# Designing a minibinder for an ABC transporter ATP-binding protein

The target is an ABC transporter ATP-binding protein from Serratia marcescens, or possibly one domain of it: VHTGRWRGFGAEDRRLAGQAMEQVGISHLADRDCQRLSGGERQRVHLARALAQQTPWLLLDEPANHLDIAHQQQFMALLRRLKLSVVVTLHDLNLAACYCDRIALLQRGGICAAGAPRQALTPENIRAVYGVEARLAAPAGYAPPLIYYPAPG

The starting binder has 87 residues: MKKIFAIVPSEDKEELEEIAEEYDGEEPSLSDAKELVGDYFKEQGVSGFNYANINADGEPEYDEASAARFLARHAEAIKRLLEEDAQ

Backbone model:
């Protein structure tokens, strides 16, 4: 049902596509040529295509790659507002801690740790996986842990 | 209840090549991949998965095979996170 640029689809399919584009904030791009879109706009178009499938789970493999920090924040905030469940691969530990409910930290093809951000992203786990010293801060007014890496002393 | 699960994969290039080799042979069906994750996906009536990944042409992969590969690759992690979330 969800192929191409929505051409040849029935009225219901076009309605779902329009609804999905509204959800991701790109309704103004509905008839634009995708080849002339920015990387952030293209990512949202692709997310809209996925949302139009109306499944309860959204699987995103490396969606934040190639986005600058501002677009990464905007994209993750968008995912948080969606009504469906998401599995996303991420490499930035603070993005995962800030926007995700559960984290699986992988090492050597297995699961090093899994759970809520504070359970998965401990200094011990980060040292085991990355070989670096990390510390967790709890700034006032900031609910997730903030991970930082002190300079070698 | 809506949830966002993060999987933080290894950045070790040698390990990534080993993972890719595990799935280089037989393409899993979506049904088989859901079974690897567990009864939750089988029993919830999940009929498909939204999947976005950038291919060589700069277009995301959002077909059933790509979703199946993603689920099969990460089945253990997803299963673990689903079980802990149910606690």
């Amino acid at each position: 049902v969800h192929t191409g640029r929505w051409r040849g689809f029935g009225a219901e399919d076009r309605r779902l596509a329009g609804q999905a584009m509204e959800q991701v904030g790109i309704s103004h791009l509905a008839d634009r040529d995708c080849q002339r879109l920015s990387g952030g706009e293209r990512q949202r178009v692709h997310l809209a295509r996925a949302l139009a499938q109306q499944t309860p789970w959204l699987l995103l493999d490396e969606p934040a790659n190639h986005l600058d920090i501002a677009h990464q924040q905007q994209f993750m905030a968008l995912l948080r507002r969606l009504k469906l469940s998401v599995v996303v691969t991420l490499h930035d530990l603070n993005l995962a801690a800030c926007y995700c409910d559960r984290i699986a930290l992988l090492q050597r093809g297995g699961i090093c740790a899994a759970g809520a951000p504070r359970q998965a992203l401990t200094p011990e786990n980060i040292r085991a996986v990355y070989g670096v010293e990390a510390r967790l801060a709890a700034p006032a007014g900031y609910a997730p842990p903030l991970i930082y890496y002190p300079a070698p002393g | 209840m809506k949830k966002i699960f993060a999987i933080v994969p290894s950045e070790d290039k040698e390990e990534l090549e080993e993972i890719a080799e595990e799935y280089d042979g037989e393409e899993p069906s979506l049904s088989d991949a859901k079974e690897l994750v567990g009864d939750y996906f089988k029993e919830q009536g999940v009929s498909g998965f939204n999947y976005a990944n950038i291919n060589a042409d700069g277009e995301p992969e959002y077909d059933e095979a790509s979703a199946a590969r993603f689920l099969a690759r990460h089945a253990e992690a997803i299963k673990r996170l689903l079980e802990e979330d149910a606690q």

The site centres on the target's β-strands. The binder's first strand pairs with target Val86 to Leu90 on one side and Asp101 to Leu106 on the other. Its second strand runs along target Trp57 to Asp61, and its helices cover neighbouring side chains.

All structures and outcomes here come from computer prediction, with nothing measured at the bench. Each design makes substitutions in the incumbent, the best binder so far, which is initially the starting sequence.

## Design 1

Binder Ala6, in the first strand, rests against target Cys100 and Ile103, while Tyr62, in the third helix, touches target Arg49. What follows from changing Ala6 to Lys and Tyr62 to Gln?

The pair is predicted to be severely damaging. Lys6 keeps its strand pairing and reaches target Leu90 and Ala96, while Gln62 has no lasting contact. Burying a charge among nonpolar groups is a plausible cause, though losing the tyrosine may contribute.

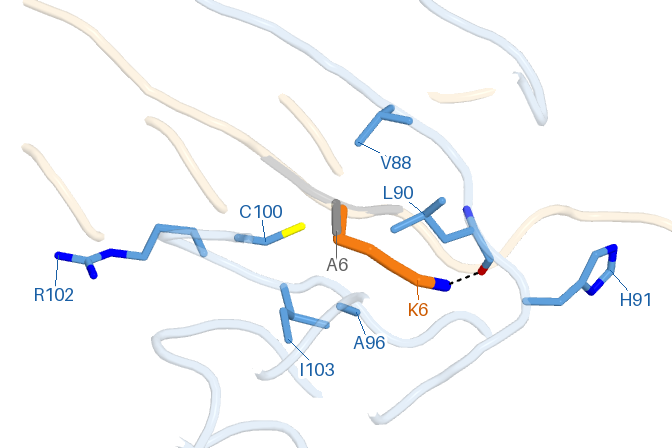
Ala6 to Lys, with the old side chain gray, the new one orange, and target residues including Leu90, Ala96 and Cys100 blue. Each close-up shows one of several predicted models, with close polar atoms joined by dashes; the text follows the consensus of the predictions, so the two can differ.

## Design 2

Binder Ala52, in the second strand, pairs with the backbone of target Asp61, and loop residue Asp57 has no regular partner. Is there room to change Ala52 to Phe and Asp57 to Trp?

The substitutions are predicted to be tolerated, without displacing the incumbent. Phe52 meets target His46, Leu47 and Leu60 and pairs with Leu59, while the new tryptophan stays unengaged. The extra packing brings no evident benefit.

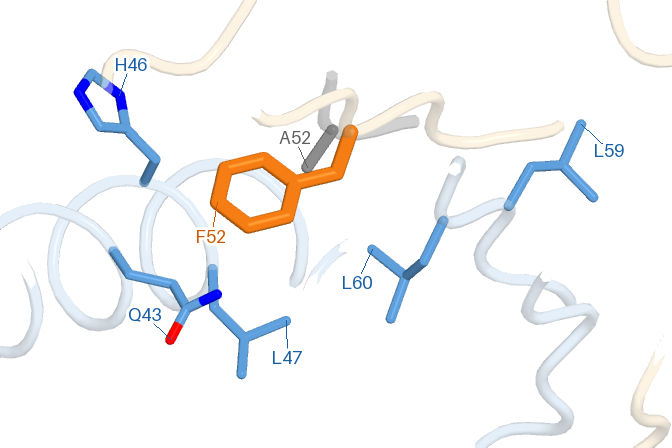
Ala52 to Phe beside target His46, Leu47 and Leu60.

## Design 3

Binder Phe49, in a loop, lies against target Trp57 and Leu59, and the third helix's Leu71 shares that leucine. How do Phe49 to Ile and Leu71 to Lys fare?

The design underperforms badly in silico. Both new residues keep the old partners, although binder Ile78 leaves target Val87. A smaller side chain and a new charge probably suit this hydrophobic patch poorly, but their effects cannot be separated.

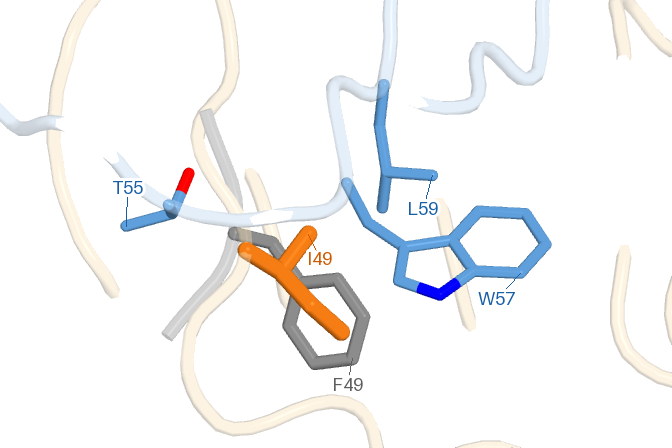
Phe49 to Ile near target Thr55, Trp57 and Leu59.

## Design 4

In the binder's first strand, Phe5 contacts target Trp57, Val87 and Arg102, while loop residue Ile54 grazes target Gln43. What if both shrink, Phe5 to Leu and Ile54 to Ala?

By the model, binding is about as likely as before, and the incumbent stays. Leu5 preserves the phenylalanine's contacts, suggesting that a ring is unnecessary here. Ala54 touches target Gln43 and Pro63, and binder Asp85 loses its salt bridge to target Arg102.

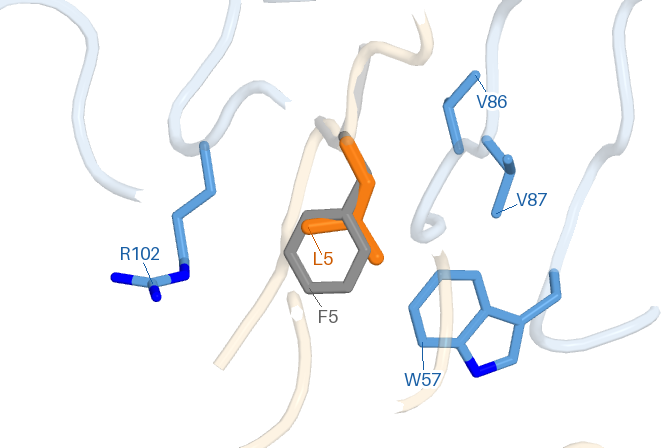
Phe5 to Leu among target Trp57, Val87 and Arg102.

## Design 5

Binder Phe70, in the third helix, covers target Leu59, Asp61, Val87 and Thr89, and binder Ala52 pairs with that aspartate's backbone. What comes of changing Ala52 to Gly and Phe70 to Tyr?

The design roughly matches the incumbent in silico and is not kept. Tyr70 hydrogen-bonds to target Thr89, while Gly52 gives up its backbone pairing. The effects may cancel, or both may be small.

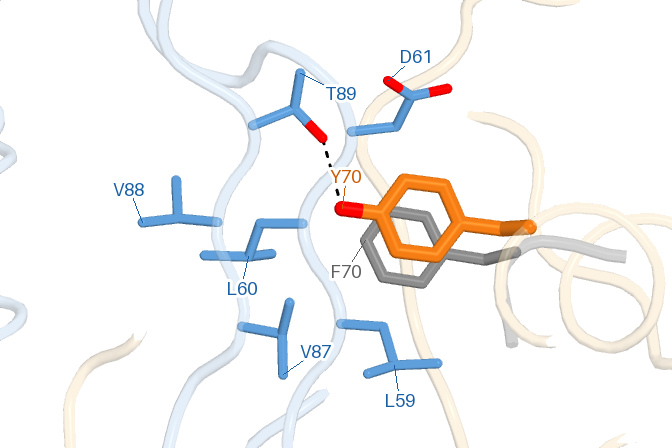
Phe70 to Tyr with target Leu59, Asp61, Val87 and Thr89.

## Design 6

Phe41, in the binder's second helix, leans on target Trp57, and Asp85, in the third, forms a salt bridge with target Arg102. What do Phe41 to Met and Asp85 to Tyr do?

They are predicted to be damaging. Met41 has no stable contact, and Tyr85 merely rests against the arginine. Since design 4 loses the same salt bridge without evident cost, uncovering target Trp57 seems the likelier cause.

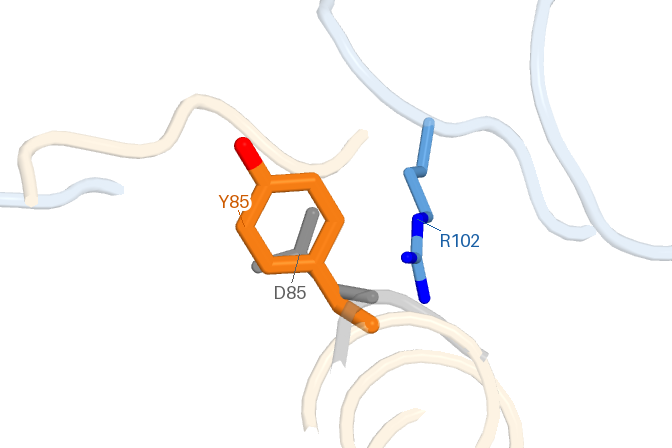
Asp85 to Tyr next to target Arg102.

## Design 7

Binder Tyr51, in the second strand, only brushes target Asp61, and binder Asp57 has no settled contact. Does changing Tyr51 to Met and Asp57 to Ser matter?

The pair is predicted to be tolerated, leaving the incumbent in place. Neither new residue engages the target consistently, so there seems little to gain or lose in this arrangement.

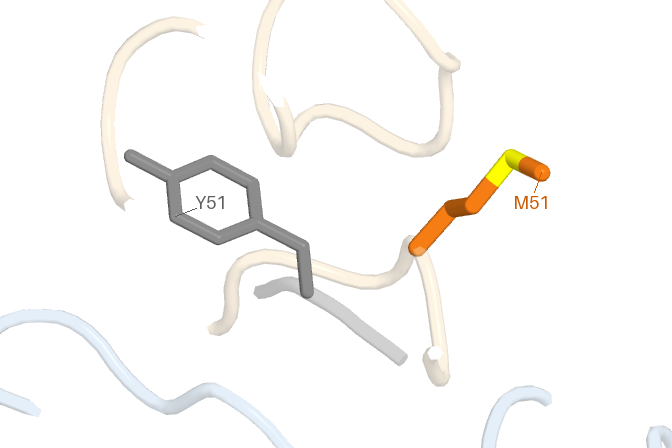
Tyr51 to Met, with the old binder overlaid on the new pose and no target residue near enough to draw.

## Design 8

Binder Phe5 sits among target Trp57, Val87 and Arg102, whereas Asp63, in the third helix, makes no regular contact. What happens when Phe5 to Leu accompanies Asp63 to Leu?

This design outperforms the incumbent in silico and replaces it, so both substitutions carry forward. Leu5 retains the old contacts, and Leu63 finds no partner. Elsewhere, binder Phe41 gains target Leu59 and binder Ile54 gains target Pro63, while some other contacts lapse. Design 4 hints that Leu5 is not the sole cause, but local contacts do not explain the gain.

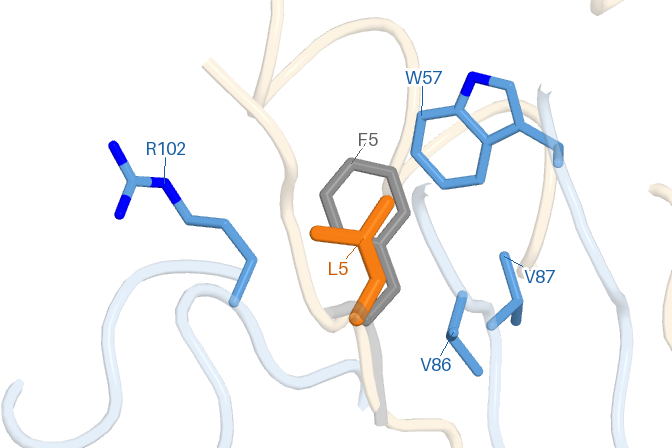
Phe5 to Leu against target Trp57, Val86, Val87 and Arg102.

## Design 9

Glu15, in the binder's first helix, touches target Arg108 and hydrogen-bonds to the Gly109 backbone. Binder Arg80, in the third helix, contacts target Ile111 and Ala114. What if their charges reverse, Glu15 to Lys and Arg80 to Glu?

The result is less likely to bind, by the model. Glu80 keeps the same neighbours, but Lys15 loses the hydrogen bond and scarcely reaches target Arg108, perhaps because like charges repel.

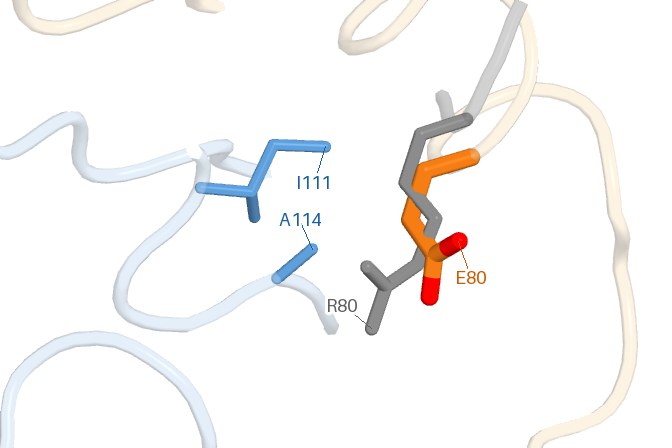
Arg80 to Glu beside target Ile111 and Ala114.

## Design 10

In the current incumbent, Tyr51 hydrogen-bonds to target Asp61, and Leu82, in the third helix, meets target Trp57. How does the binder respond to Tyr51 to Met and Leu82 to Tyr?

It underperforms in silico. The binder shifts, with Met51 moving to target Gln43 and Pro63 and Tyr82 remaining on the tryptophan. Unlike in design 7, the methionine now removes a hydrogen bond, which may explain the difference, as may the bulk of Tyr82.

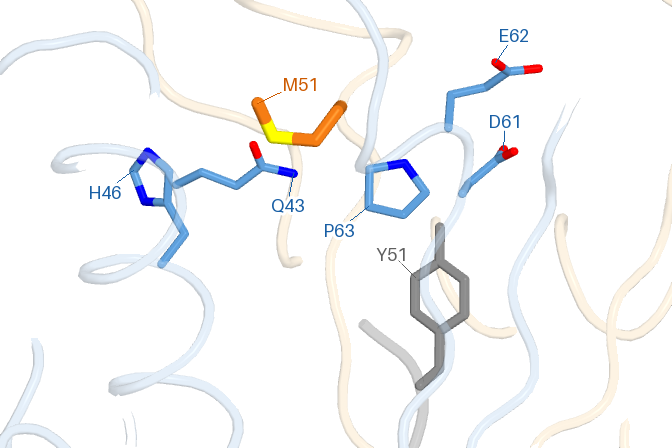
Tyr51 to Met near target Gln43, Asp61 and Pro63, with the old binder overlaid on the new pose.

## Design 11

Binder Ala52 now pairs with target Leu59 and Asp61, and loop residue Asn55 hydrogen-bonds to target Gln43 and the Glu62 backbone. What is the effect of Ala52 to Arg with Asn55 to Val?

The combination is predicted to be damaging. The binder repositions, Arg52 holds no lasting contact, and Val55 touches target His46. Losing the hydrogen bonds at both positions probably loosens this segment.

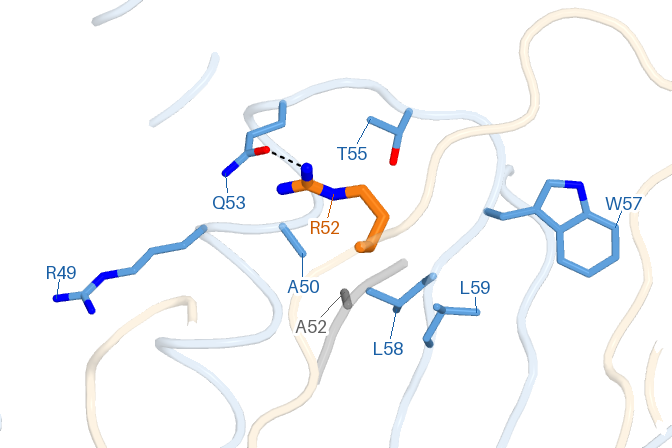
Ala52 to Arg near target Ala50, Trp57 and Leu59, with the old binder superimposed on the new pose.

## Design 12

Val8, in the binder's first strand, nestles against target Leu93 and Leu105, while Glu76, in the third helix, skims target Ile111. Where do Val8 to Tyr and Glu76 to Leu lead?

By the model, binding becomes less likely. Tyr8 keeps the valine's contacts and adds target His91 and Tyr130, while Leu76 remains peripheral. The contacts offer no clear explanation, though the ring may crowd the site.

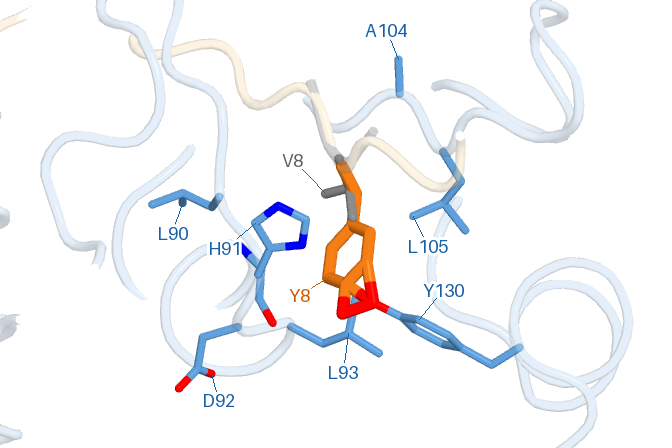
Val8 to Tyr among target His91, Leu93, Leu105 and Tyr130.

## Design 13

Binder Phe49 covers target Trp57 and Leu59, and binder Ala52 pairs with target Leu59 and Asp61. What if bulk moves between them, through Phe49 to Gly and Ala52 to Met?

The design underperforms the incumbent in silico. Gly49 only grazes target Gln53, and Met52 trades its strand pairing for contact with target His46. Design 3 also suggests that the Phe49 ring matters, but either loss could be responsible.

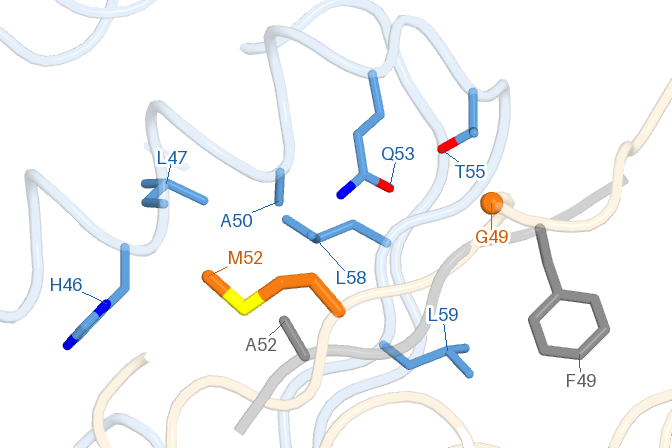
Ala52 to Met and Phe49 to Gly with target His46, Gln53 and Leu59.

## Design 14

In the binder's first strand, Lys3 bonds through its backbone to target Ser85 and Val86 and touches Asp101, while binder Ala6 faces target Cys100 and Ile103. How do Lys3 to Glu and Ala6 to Ser compare?

They are predicted to be tolerated, though neither is carried forward. Glu3 forms a salt bridge with target Arg102, and Ser6 reproduces the alanine's contacts. Serine is presumably small enough to fit where lysine struggles.

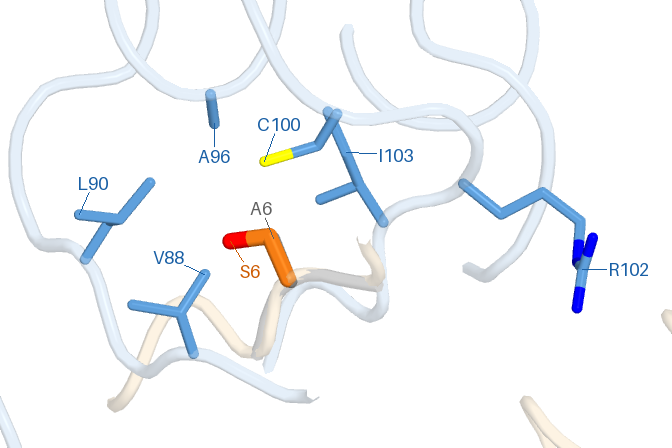
Ala6 to Ser facing target Cys100, Arg102 and Ile103.

## Design 15

Binder Ser10, in a loop, lightly touches target Leu106 and Arg108, while binder Glu15 engages target Arg108 and Gly109. What results from Ser10 to Trp and Glu15 to Gln?

This binder is much less likely to bind, by the model. Trp10 spreads over target Leu106, Gln107, Arg108 and Val129, but Gln15 only brushes target Gln107. As in design 9, removing an acid near the arginine may hurt, and the bulky tryptophan could add strain.

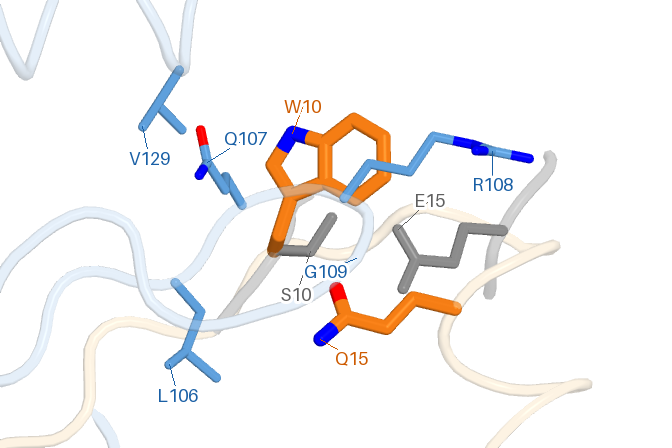
Ser10 to Trp and Glu15 to Gln beside target Leu106, Gln107, Arg108 and Val129.

## Design 16

Binder Ala6 abuts target Cys100 and Ile103, and binder Ile54 now lies among target Gln43, His46, Leu47, Pro63 and Phe75. What about Ala6 to Glu with Ile54 to Phe?

In silico, it underperforms by a wide margin. Glu6 extends to target Val88, Leu90 and Ala96, while Phe54 gains target Leu60 but loses Leu47 and Phe75. The nonpolar pocket around position 6 appears to disfavor either charge, although Phe54 may share the blame.

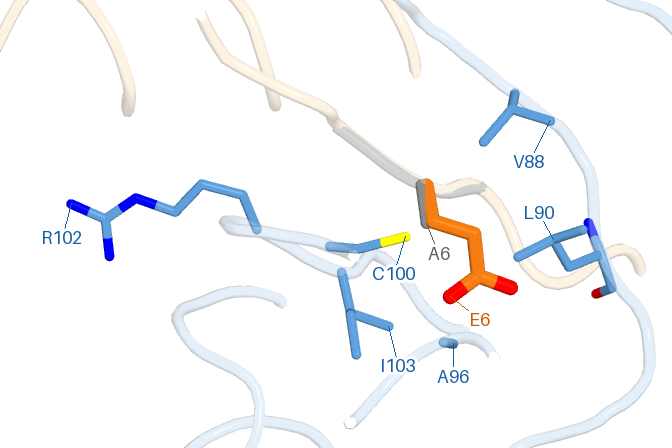
Ala6 to Glu among target Val88, Leu90, Ala96 and Cys100.

## Design 17

Binder Ala6 points toward target Cys100 and Ile103, and Ala67, in the third helix, has no regular partner. How do the uncharged substitutions Ala6 to Trp and Ala67 to Thr fare?

They are predicted to be highly damaging. The model cannot place the binder reliably, so no new contacts can be trusted. Given the other variants at position 6, tryptophan is probably too large, though Thr67 is not tested separately.

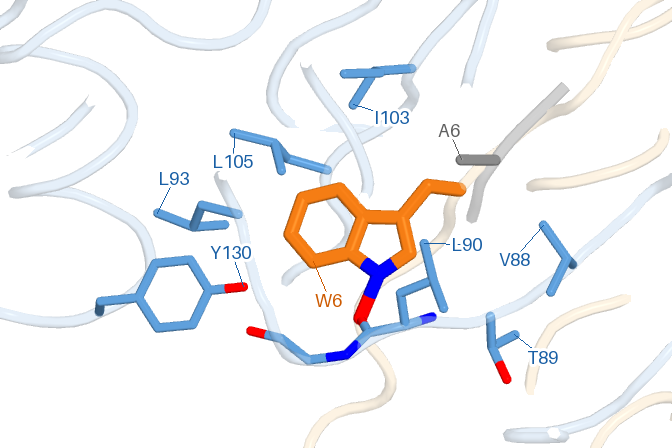
Ala6 to Trp with target Val88, Leu90, Leu93 and Ile103.

## Design 18

Tyr23, in the binder's first helix, has no persistent contact, and binder Asp85 now only skims target Trp57. What follows from Tyr23 to Arg and Asp85 to Ala?

The pair is predicted to be advantageous, and the design becomes the incumbent. Arg23 hydrogen-bonds to the backbone of target Arg108, while Ala85 grazes target Arg102. Binder Pro9 and Ser10 gain hydrogen bonds to target His91 and Leu106, respectively. Better anchoring around the end of the first strand is a plausible reason, though neither substitution can take sole credit.

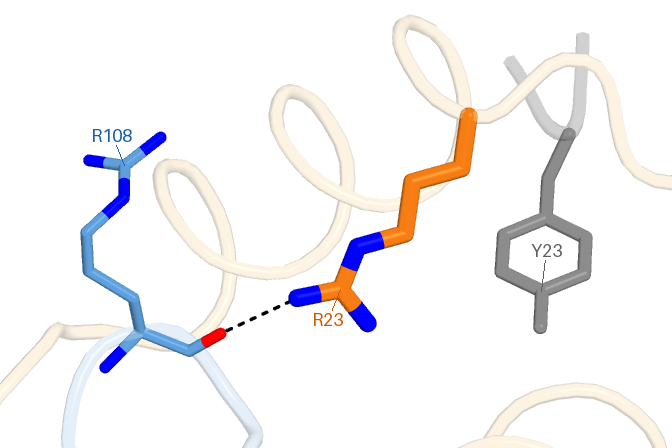
Tyr23 to Arg beside target Arg108, with the old binder overlaid on the new pose.

## What this target wants from a binder

Design 18 is the best overall and far outperforms the start in silico. It carries Phe5 to Leu, Tyr23 to Arg, Asp63 to Leu and Asp85 to Ala: MKKILAIVPSEDKEELEEIAEERDGEEPSLSDAKELVGDYFKEQGVSGFNYANINADGEPEYLEASAARFLARHAEAIKRLLEEAAQ

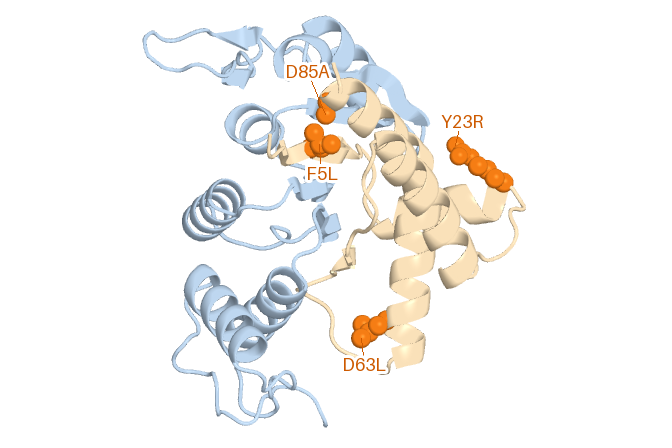
The whole final complex, with the target pale blue, the binder pale orange, and side chains that differ from the start as orange spheres.

The predictions favor an interface built on backbone pairing, through binder residues 3 to 8 and 50 to 52. Side-chain preferences are inferences, because the substitutions come in pairs. The first strand suits hydrophobic residues: Ile4, leucine or phenylalanine at 5, Ile7 and a compact Val8. The clearest preference is for a small residue at binder position 6, where alanine or serine fits and every design with lysine, glutamate or tryptophan underperforms severely.

The predictions also favor keeping target Trp57 and Leu59 covered by binder Phe41, Phe49, Phe70 and Leu82, with tyrosine tolerated at 70. Nearby, they favor hydrogen-bonding side chains at binder positions 51 and 55. Around target Arg108, they favor retaining binder Glu15, and the best design adds Arg23.

They argue against placing charge on nonpolar patches, adding bulk at binder positions 8 and 10, and disturbing the second strand's established pairing. Extra contacts alone do not make a design more likely to bind in the model.